A binder to this site on coenzyme PQQ synthesis protein D (PqqD) from Streptomycetaceae faced a mixed chemical problem: covering the hydrophobic side chains of a mostly helical surface while accommodating the charged groups among them, most of them acidic.

Target sequence: MRYRIATDVVWMADDGEVRLYDAGSGEFQTLNSTAAELWLLVSEGRTVDAVVTETVRRYALEDTAQAAVVARDVRDFLDSLAGQGLLLAADAPAPAPAPGPSA

Starting nanobody: QVQLVETGGGLVQPGGSLRLSCTASGFKFSFFGMNWVRQAPGKGLEWLSGISGLTGTTSYADSVKGRFTISRDNAKNTLYLQMNSLQPDDTAVYFCARGRGYRTSEDLSEFDYWGQGTQVTVSS

Predicted starting complex, target first:
């Protein structure tokens, strides 16, 4: 399973955060430093499992109980972004976008 | 080890303002939801406000909405509560508490680490 950034979302990384503009809804959103890290891992084309594994490595190495909490919360957060239409399942029928904008 | 230390309490007149701080150590602060809870003399714990990790989404109890503002500075590992228009019934010990994950919750059983609290007294 992997997500891709929706084609009508414009984003930029700035000072450890990510600013989003959803052209479809007209809404702006800022992802804080930790959420920005997750967004960037998705933007690199990683699977959900790979995003989870890397985030556990960064935040919960050698703590099994905390690793489970991190894993659950990362999946839940990515699903929340998909529920907002900011991420799309990569198996959706659409041409892949050109390489996305980045700052 | 996880440690939370509240500061900024004190004596204030009705209508006054205070800003509480909670300094965190021993964990990756930016990932966790953080909360403010108070205990008035002779009463139980009352959840006041939460701020999520990741997105910084805030929520407030009706009793403080419009008067209190929660915020966080992830670079300084610090949680804040700006309290305005204080009234005598805001007199309490104020605690910061860490949630188990990035989401906030009004359910106090979801908080795994607590500070020792700071006293706020609103009196003429």
């Amino acid at each position: 399973m992997r997500y891709r950034i929706a084609t009508d979302v414009v984003w930029m990384a700035d000072d450890g955060e990510v600013r989003l503009y959803d052209a479809g809804s007209g809404e702006f959103q800022t992802l804080n430093s930790t959420a920005a890290e997750l967004w960037l891992l998705v933007s690199e084309g990683r699977t959900v499992d790979a995003v989870v594994t890397e985030t556990v490595r960064r935040y919960a190495l050698e703590d099994t109980a905390q690793a489970a909490v991190v894993a659950r919360d990362v999946r839940d957060f990515l699903d929340s972004l998909a529920g907002q239409g900011l991420l799309l399942a990569a198996d959706a029928p659409a041409p892949a976008p050109a390489p996305g904008p980045s700052a | 080890q996880v440690q939370l230390v509240e500061t900024g309490g004190g004596l204030v007149q009705p209508g006054g303002s205070l800003r509480l701080s909670c300094t965190a150590s021993g964990f990756k602060f930016s990932f966790f939801g953080m909360n403010w809870v108070r205990q008035a003399p002779g009463k139980g714990l009352e959840w006041l406000s939460g701020i999520s990790g990741l997105t910084g989404t805030t929520s407030y109890a009706d009793s403080v909405k419009g008067r209190f503002t929660i915020s966080r500075d992830n670079a300084k590992n610090t949680l804040y509560l700006q309290m305005n228009s204080l009234q005598p019934d805001d007199t309490a010990v104020y605690f910061c508490a860490r949630g188990r994950g990035y989401r906030t919750s009004e359910d106090l059983s979801e908080f795994d680490y607590w500070g020792q609290g700071t006293q706020v007294t609103v009196s003429s």

All structures and shifts in binding came from computation, not experiment. Residues were numbered sequentially along each chain, not by an antibody scheme.

Initially, the binder's CDR1 lay against target T34, Y59 and V70, its CDR2 against N32, T34, A35, L38 and F77, and its CDR3 against D73, D76 and F77. Each round swapped binder residues in the best design so far, called the reference.

Round 1 tested F32->R/L54->A. F32 in CDR1 grazed target Q66, while L54 in CDR2 contacted target T34, A35, L38 and F77 and made a backbone hydrogen bond to N32. In the presence of these swaps, predicted binding was diminished. No reliable pose emerged, possibly because alanine left hydrophobic surface uncovered, although arginine may have contributed.

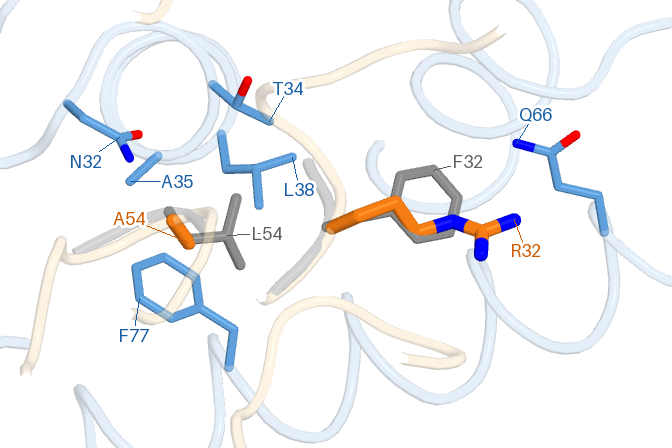
F32->R/L54->A is overlaid on the reference pose near target N32, T34, A35, L38, Q66 and F77, with old side chains gray, new ones orange and target residues blue. The close-ups each come from a single predicted structure, whose polar contacts are dashed; the text counts only contacts that most of the models share.

Round 2 made T55->K in CDR2, where threonine rested against target F77. With this swap, the binder was expected to grip the target less well. It could not be placed confidently, and a long cationic side chain may have been unsuited to that aromatic neighbor.

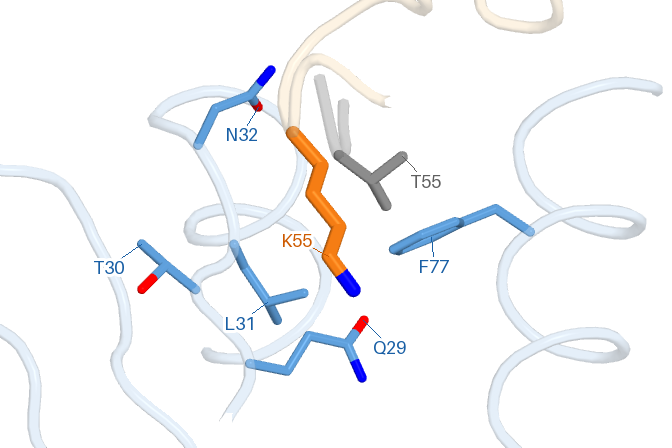
T55->K is overlaid on the reference pose near target Q29 to N32 and F77.

Round 3 introduced Y102->F/T104->G in CDR3. Y102 lay against target D73 and F77, with a backbone hydrogen bond to D73; T104 had no lasting contact. This variant was predicted to bind better and became the reference. F102 kept those contacts and added target L38 and V74, suggesting that a ring without a hydroxyl settled better among hydrophobic groups. Binder F31, G53 and R100 also gained contacts with target T55, N32 and Q66, respectively. G104 made no steady contact, and its share was unresolved.

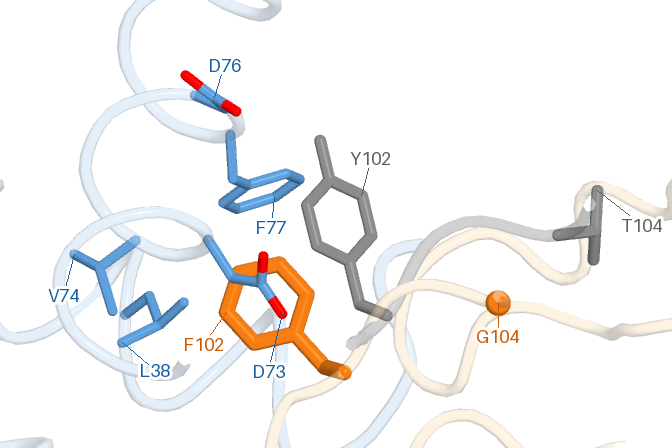
Y102->F/T104->G is shown with target L38, D73, V74, D76 and F77.

Round 4 applied S30->E in CDR1, where serine now hydrogen-bonded to target S33. In silico, the swap raised affinity, and it was kept. E30 made a backbone hydrogen bond to target T34, which did not by itself explain a preference for glutamate.

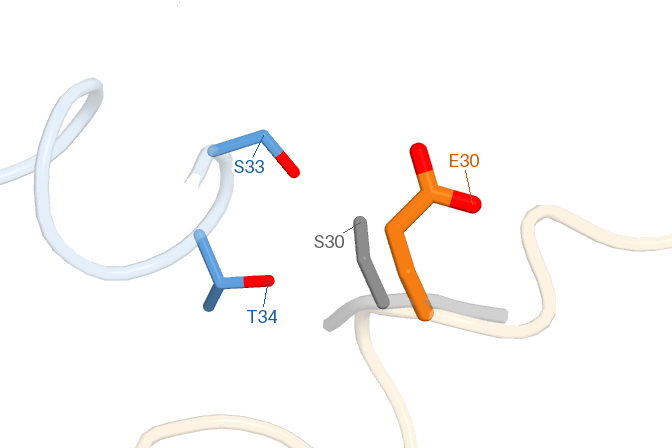
S30->E is shown with target S33 and T34.

Round 5 combined R100->K/R103->S in CDR3. R100 formed a salt bridge with target D63 and contacted A65, Q66 and V69, while R103 engaged target D73. With both swaps present, modelled binding was enhanced, and both were carried forward. K100 retained all but the salt bridge, and S103 added hydrogen bonds to target R72 and D73. A small hydroxyl plausibly suited these adjacent opposite charges, but neither swap was tested alone.

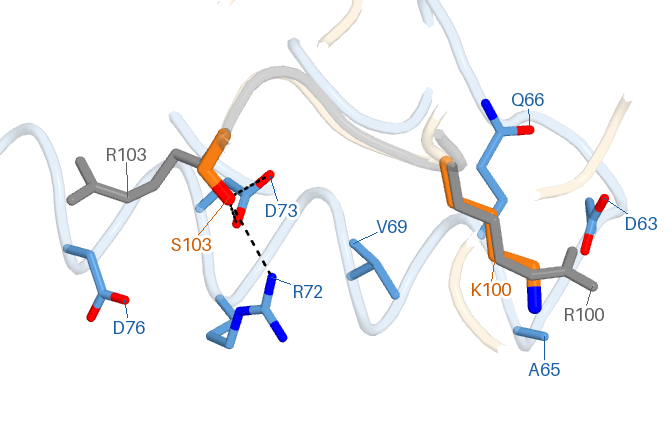
R100->K/R103->S is shown with target D63, A65, Q66, V69, R72, D73 and D76.

Round 6 reversed a charge with E30->K, where glutamate hydrogen-bonded to target S33. The binder's predicted grip worsened. Lysine preserved that bond, but binder K28 lost its salt bridge to target E37 and its hydrogen bond to Y59, and binder F31 and F102 repacked. A second positive charge may have displaced nearby K28.

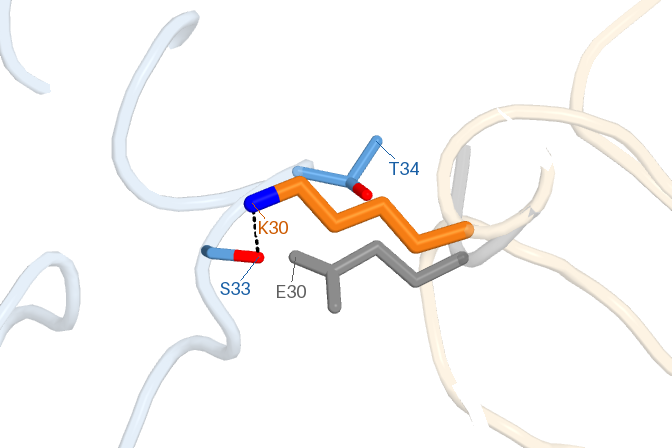
E30->K is shown with target S33 and T34.

Round 7 neutralized two glutamates with E30->L/E110->Q. E30 bonded to target S33, while E110 in CDR3 touched target V69 and formed a salt bridge with R72. This variant was predicted to bind far worse. It had no dependable pose; loss of the salt bridge was a plausible cause, inseparable here from the effect of leucine.

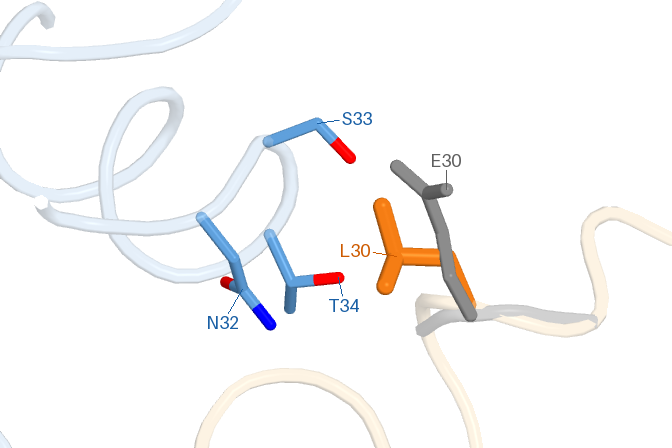
E30->L is overlaid on the reference pose near target N32, S33 and T34.

Round 8 restored a hydroxyl with F102->Y, where phenylalanine contacted target L38, D73, V74 and F77. In silico, this lowered affinity sharply, leaving no trustworthy pose. The single swap suggested a cost to burying a polar group here and supported a role for phenylalanine in round 3.

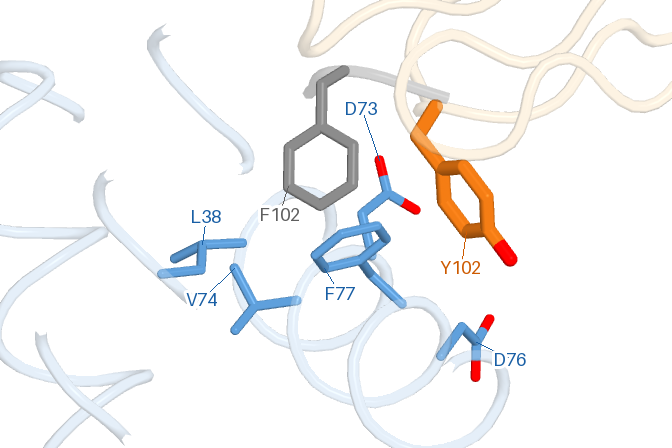
F102->Y is shown with target L38, D73, V74, D76 and F77.

Round 9 paired R98->L/F102->W. R98 in CDR3 only brushed target Q66, whereas F102 occupied the patch around target L38 and V74. In the presence of this pair, computed binding was greatly diminished. The pose was uncertain; tryptophan may have been too bulky, but either swap could have been responsible.

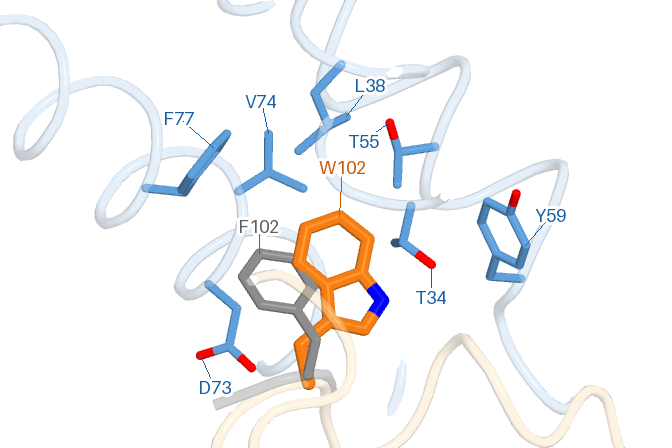
F102->W is shown with target T34, L38, T55, Y59, D73, V74 and F77.

Round 10 examined K28->W/F102->G. K28 in CDR1 paired with target E37 and both packed against and hydrogen-bonded to Y59, while F102 covered its hydrophobic patch. With these swaps, the binder was expected to grip far less well. No convincing pose remained, perhaps because an ion pair and a packed ring were removed together.

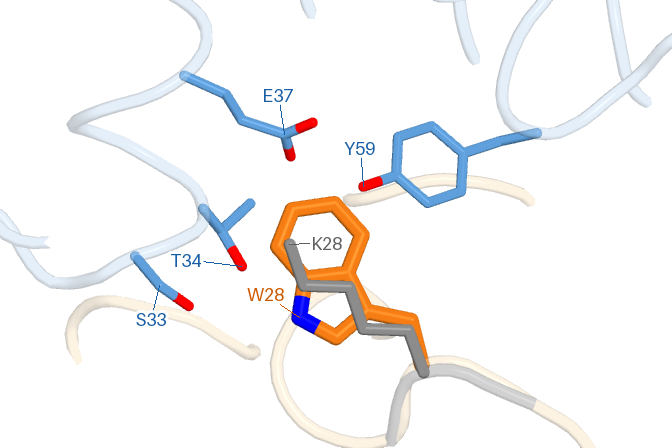
K28->W is overlaid on the reference pose near target S33, T34, E37 and Y59.

Round 11 tested K28->V/G101->F. K28 engaged target E37 and Y59, and G101 in CDR3 skimmed target V69, V70 and D73. This variant was predicted to bind much worse and could not be positioned reliably. Valine could not replace the salt bridge, and phenylalanine may have crowded the target helix, though their effects were not separated.

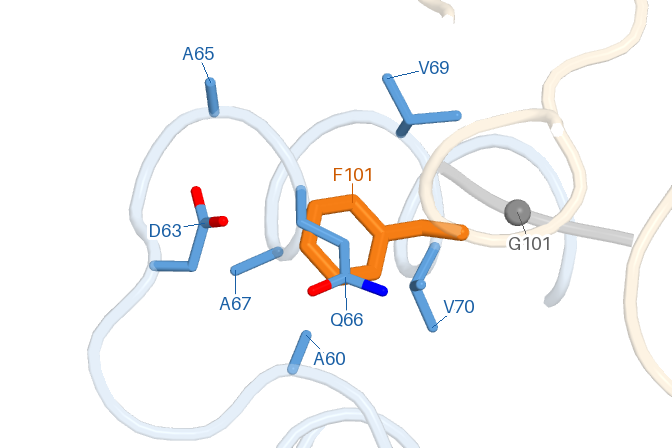
G101->F is overlaid on the reference pose near target residues including D63, Q66, V69 and V70.

Round 12 made E110->I, replacing the partner of target V69 and R72. In silico, affinity fell steeply. Isoleucine still touched V69, but the salt bridge vanished and binder F102 lost target L38. Hydrophobic contact apparently could not substitute for charge, consistent with round 7.

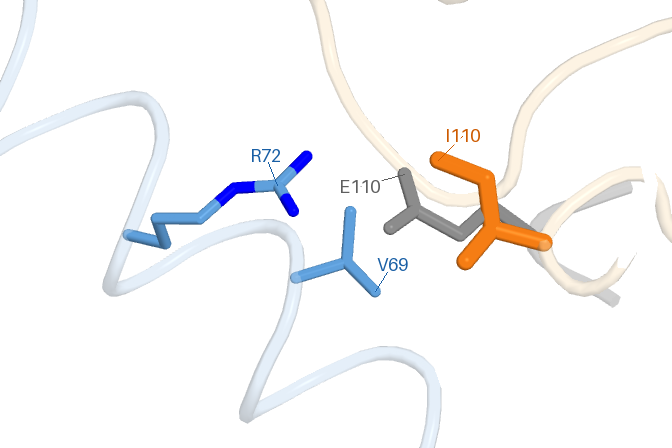
E110->I is shown with target V69 and R72.

Round 13 isolated R98->L, at the arginine that grazed target Q66. With this swap present, predicted binding was severely diminished. Leucine scarcely reached target L61, while binder F102 lost target L38 and F77, and binder E110 lost its packing against V69. R98 may therefore have supported the shape of CDR3, and round 9 could not be attributed to tryptophan.

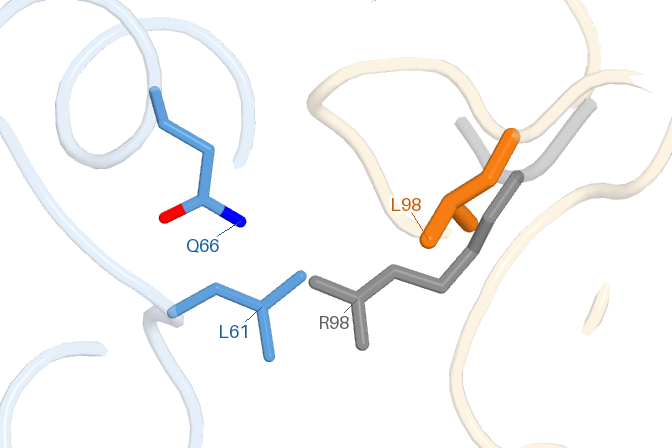
R98->L is shown with target L61 and Q66.

Round 14 introduced G33->S at a CDR1 position without persistent target contact. With it, the binder's modelled grip improved, and the swap was retained. Serine also stayed clear of the target, so contacts did not explain the gain; it may have restrained the loop.

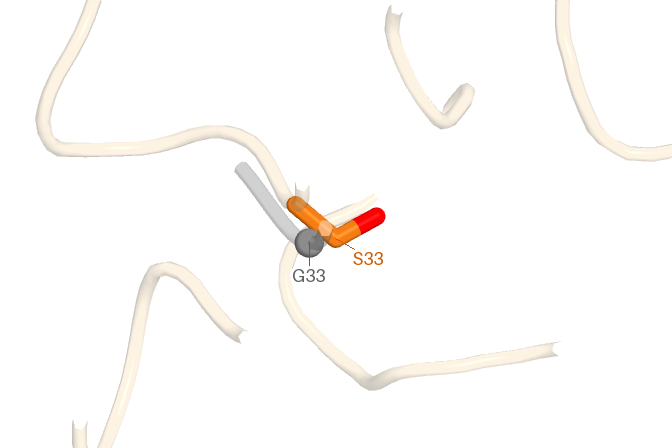
G33->S is shown with no target residue close enough to draw.

Round 15 applied G99->S/S109->D at two CDR3 positions lacking stable target contacts. This variant was predicted to bind better and became the reference. Neither new residue engaged the target steadily, and binder F102 lost target F77, leaving the improvement unexplained.

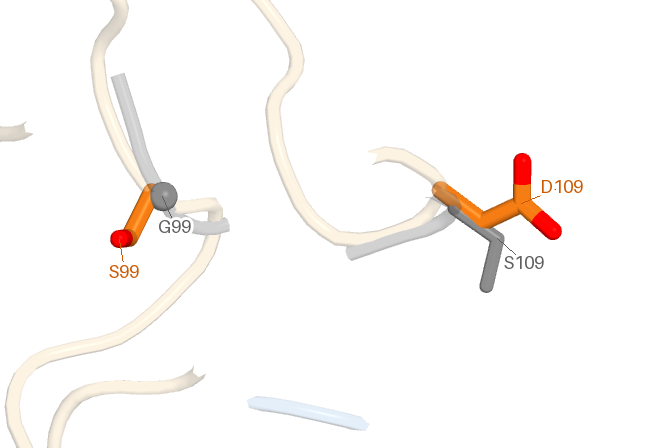
G99->S/S109->D is shown with no target residue in drawing range.

Round 16 combined E110->D/D112->L in CDR3. E110 contacted target V69 and R72, while D112 sat near the like-charged target D63. In silico, the pair lowered affinity and was discarded. L112 packed against target Q66, but D110 made no lasting contact, and binder S103 lost its packing against target D73. Aspartate was perhaps too short to reach R72, which could have masked any benefit of removing the repulsion.

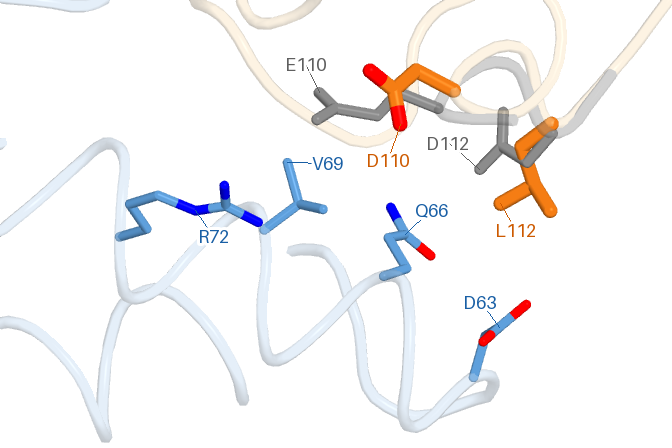
E110->D/D112->L is shown with target D63, Q66, V69 and R72.

The best design came from round 15 and carried S30->E/G33->S/G99->S/R100->K/Y102->F/R103->S/T104->G/S109->D. It was predicted to bind far better than the starting nanobody, with a confidently modelled interface.

Final sequence: QVQLVETGGGLVQPGGSLRLSCTASGFKFEFFSMNWVRQAPGKGLEWLSGISGLTGTTSYADSVKGRFTISRDNAKNTLYLQMNSLQPDDTAVYFCARSKGFSGSEDLDEFDYWGQGTQVTVSS

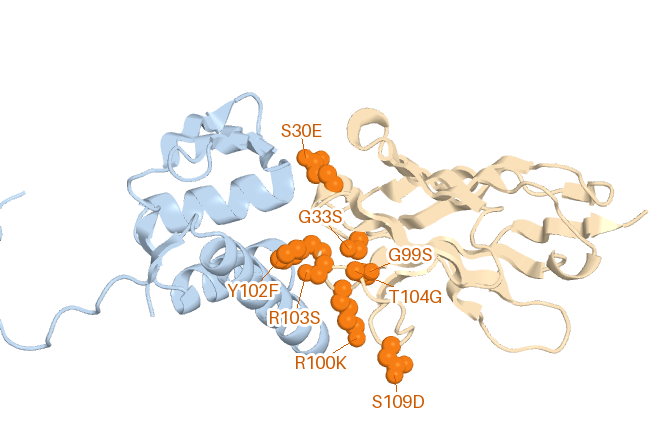
The final complex is shown with the target pale blue, the binder pale orange and side chains that differ from the start as orange spheres.

Overall, the predictions favored a hydrophobic center flanked by two salt bridges. At the center, they favored phenylalanine at binder position 102 against target L38 and V74, accompanied by binder F31 on target T34, T55 and Y59, and binder L54 on target A35 and F77. On the flanks, they favored glutamate at 110 for target R72 and lysine at 28 for target E37, although K28 and L54 were only changed alongside other residues, and F31 never was. Binder E30, S33 and R98 were also preferred, the last two with little or no target contact, as were the pairs K100/S103 and S99/D109. The predictions argued against a ring hydroxyl at binder position 102, lysine at 30 or 55, leucine at 98, and variants that neutralized or shortened E110.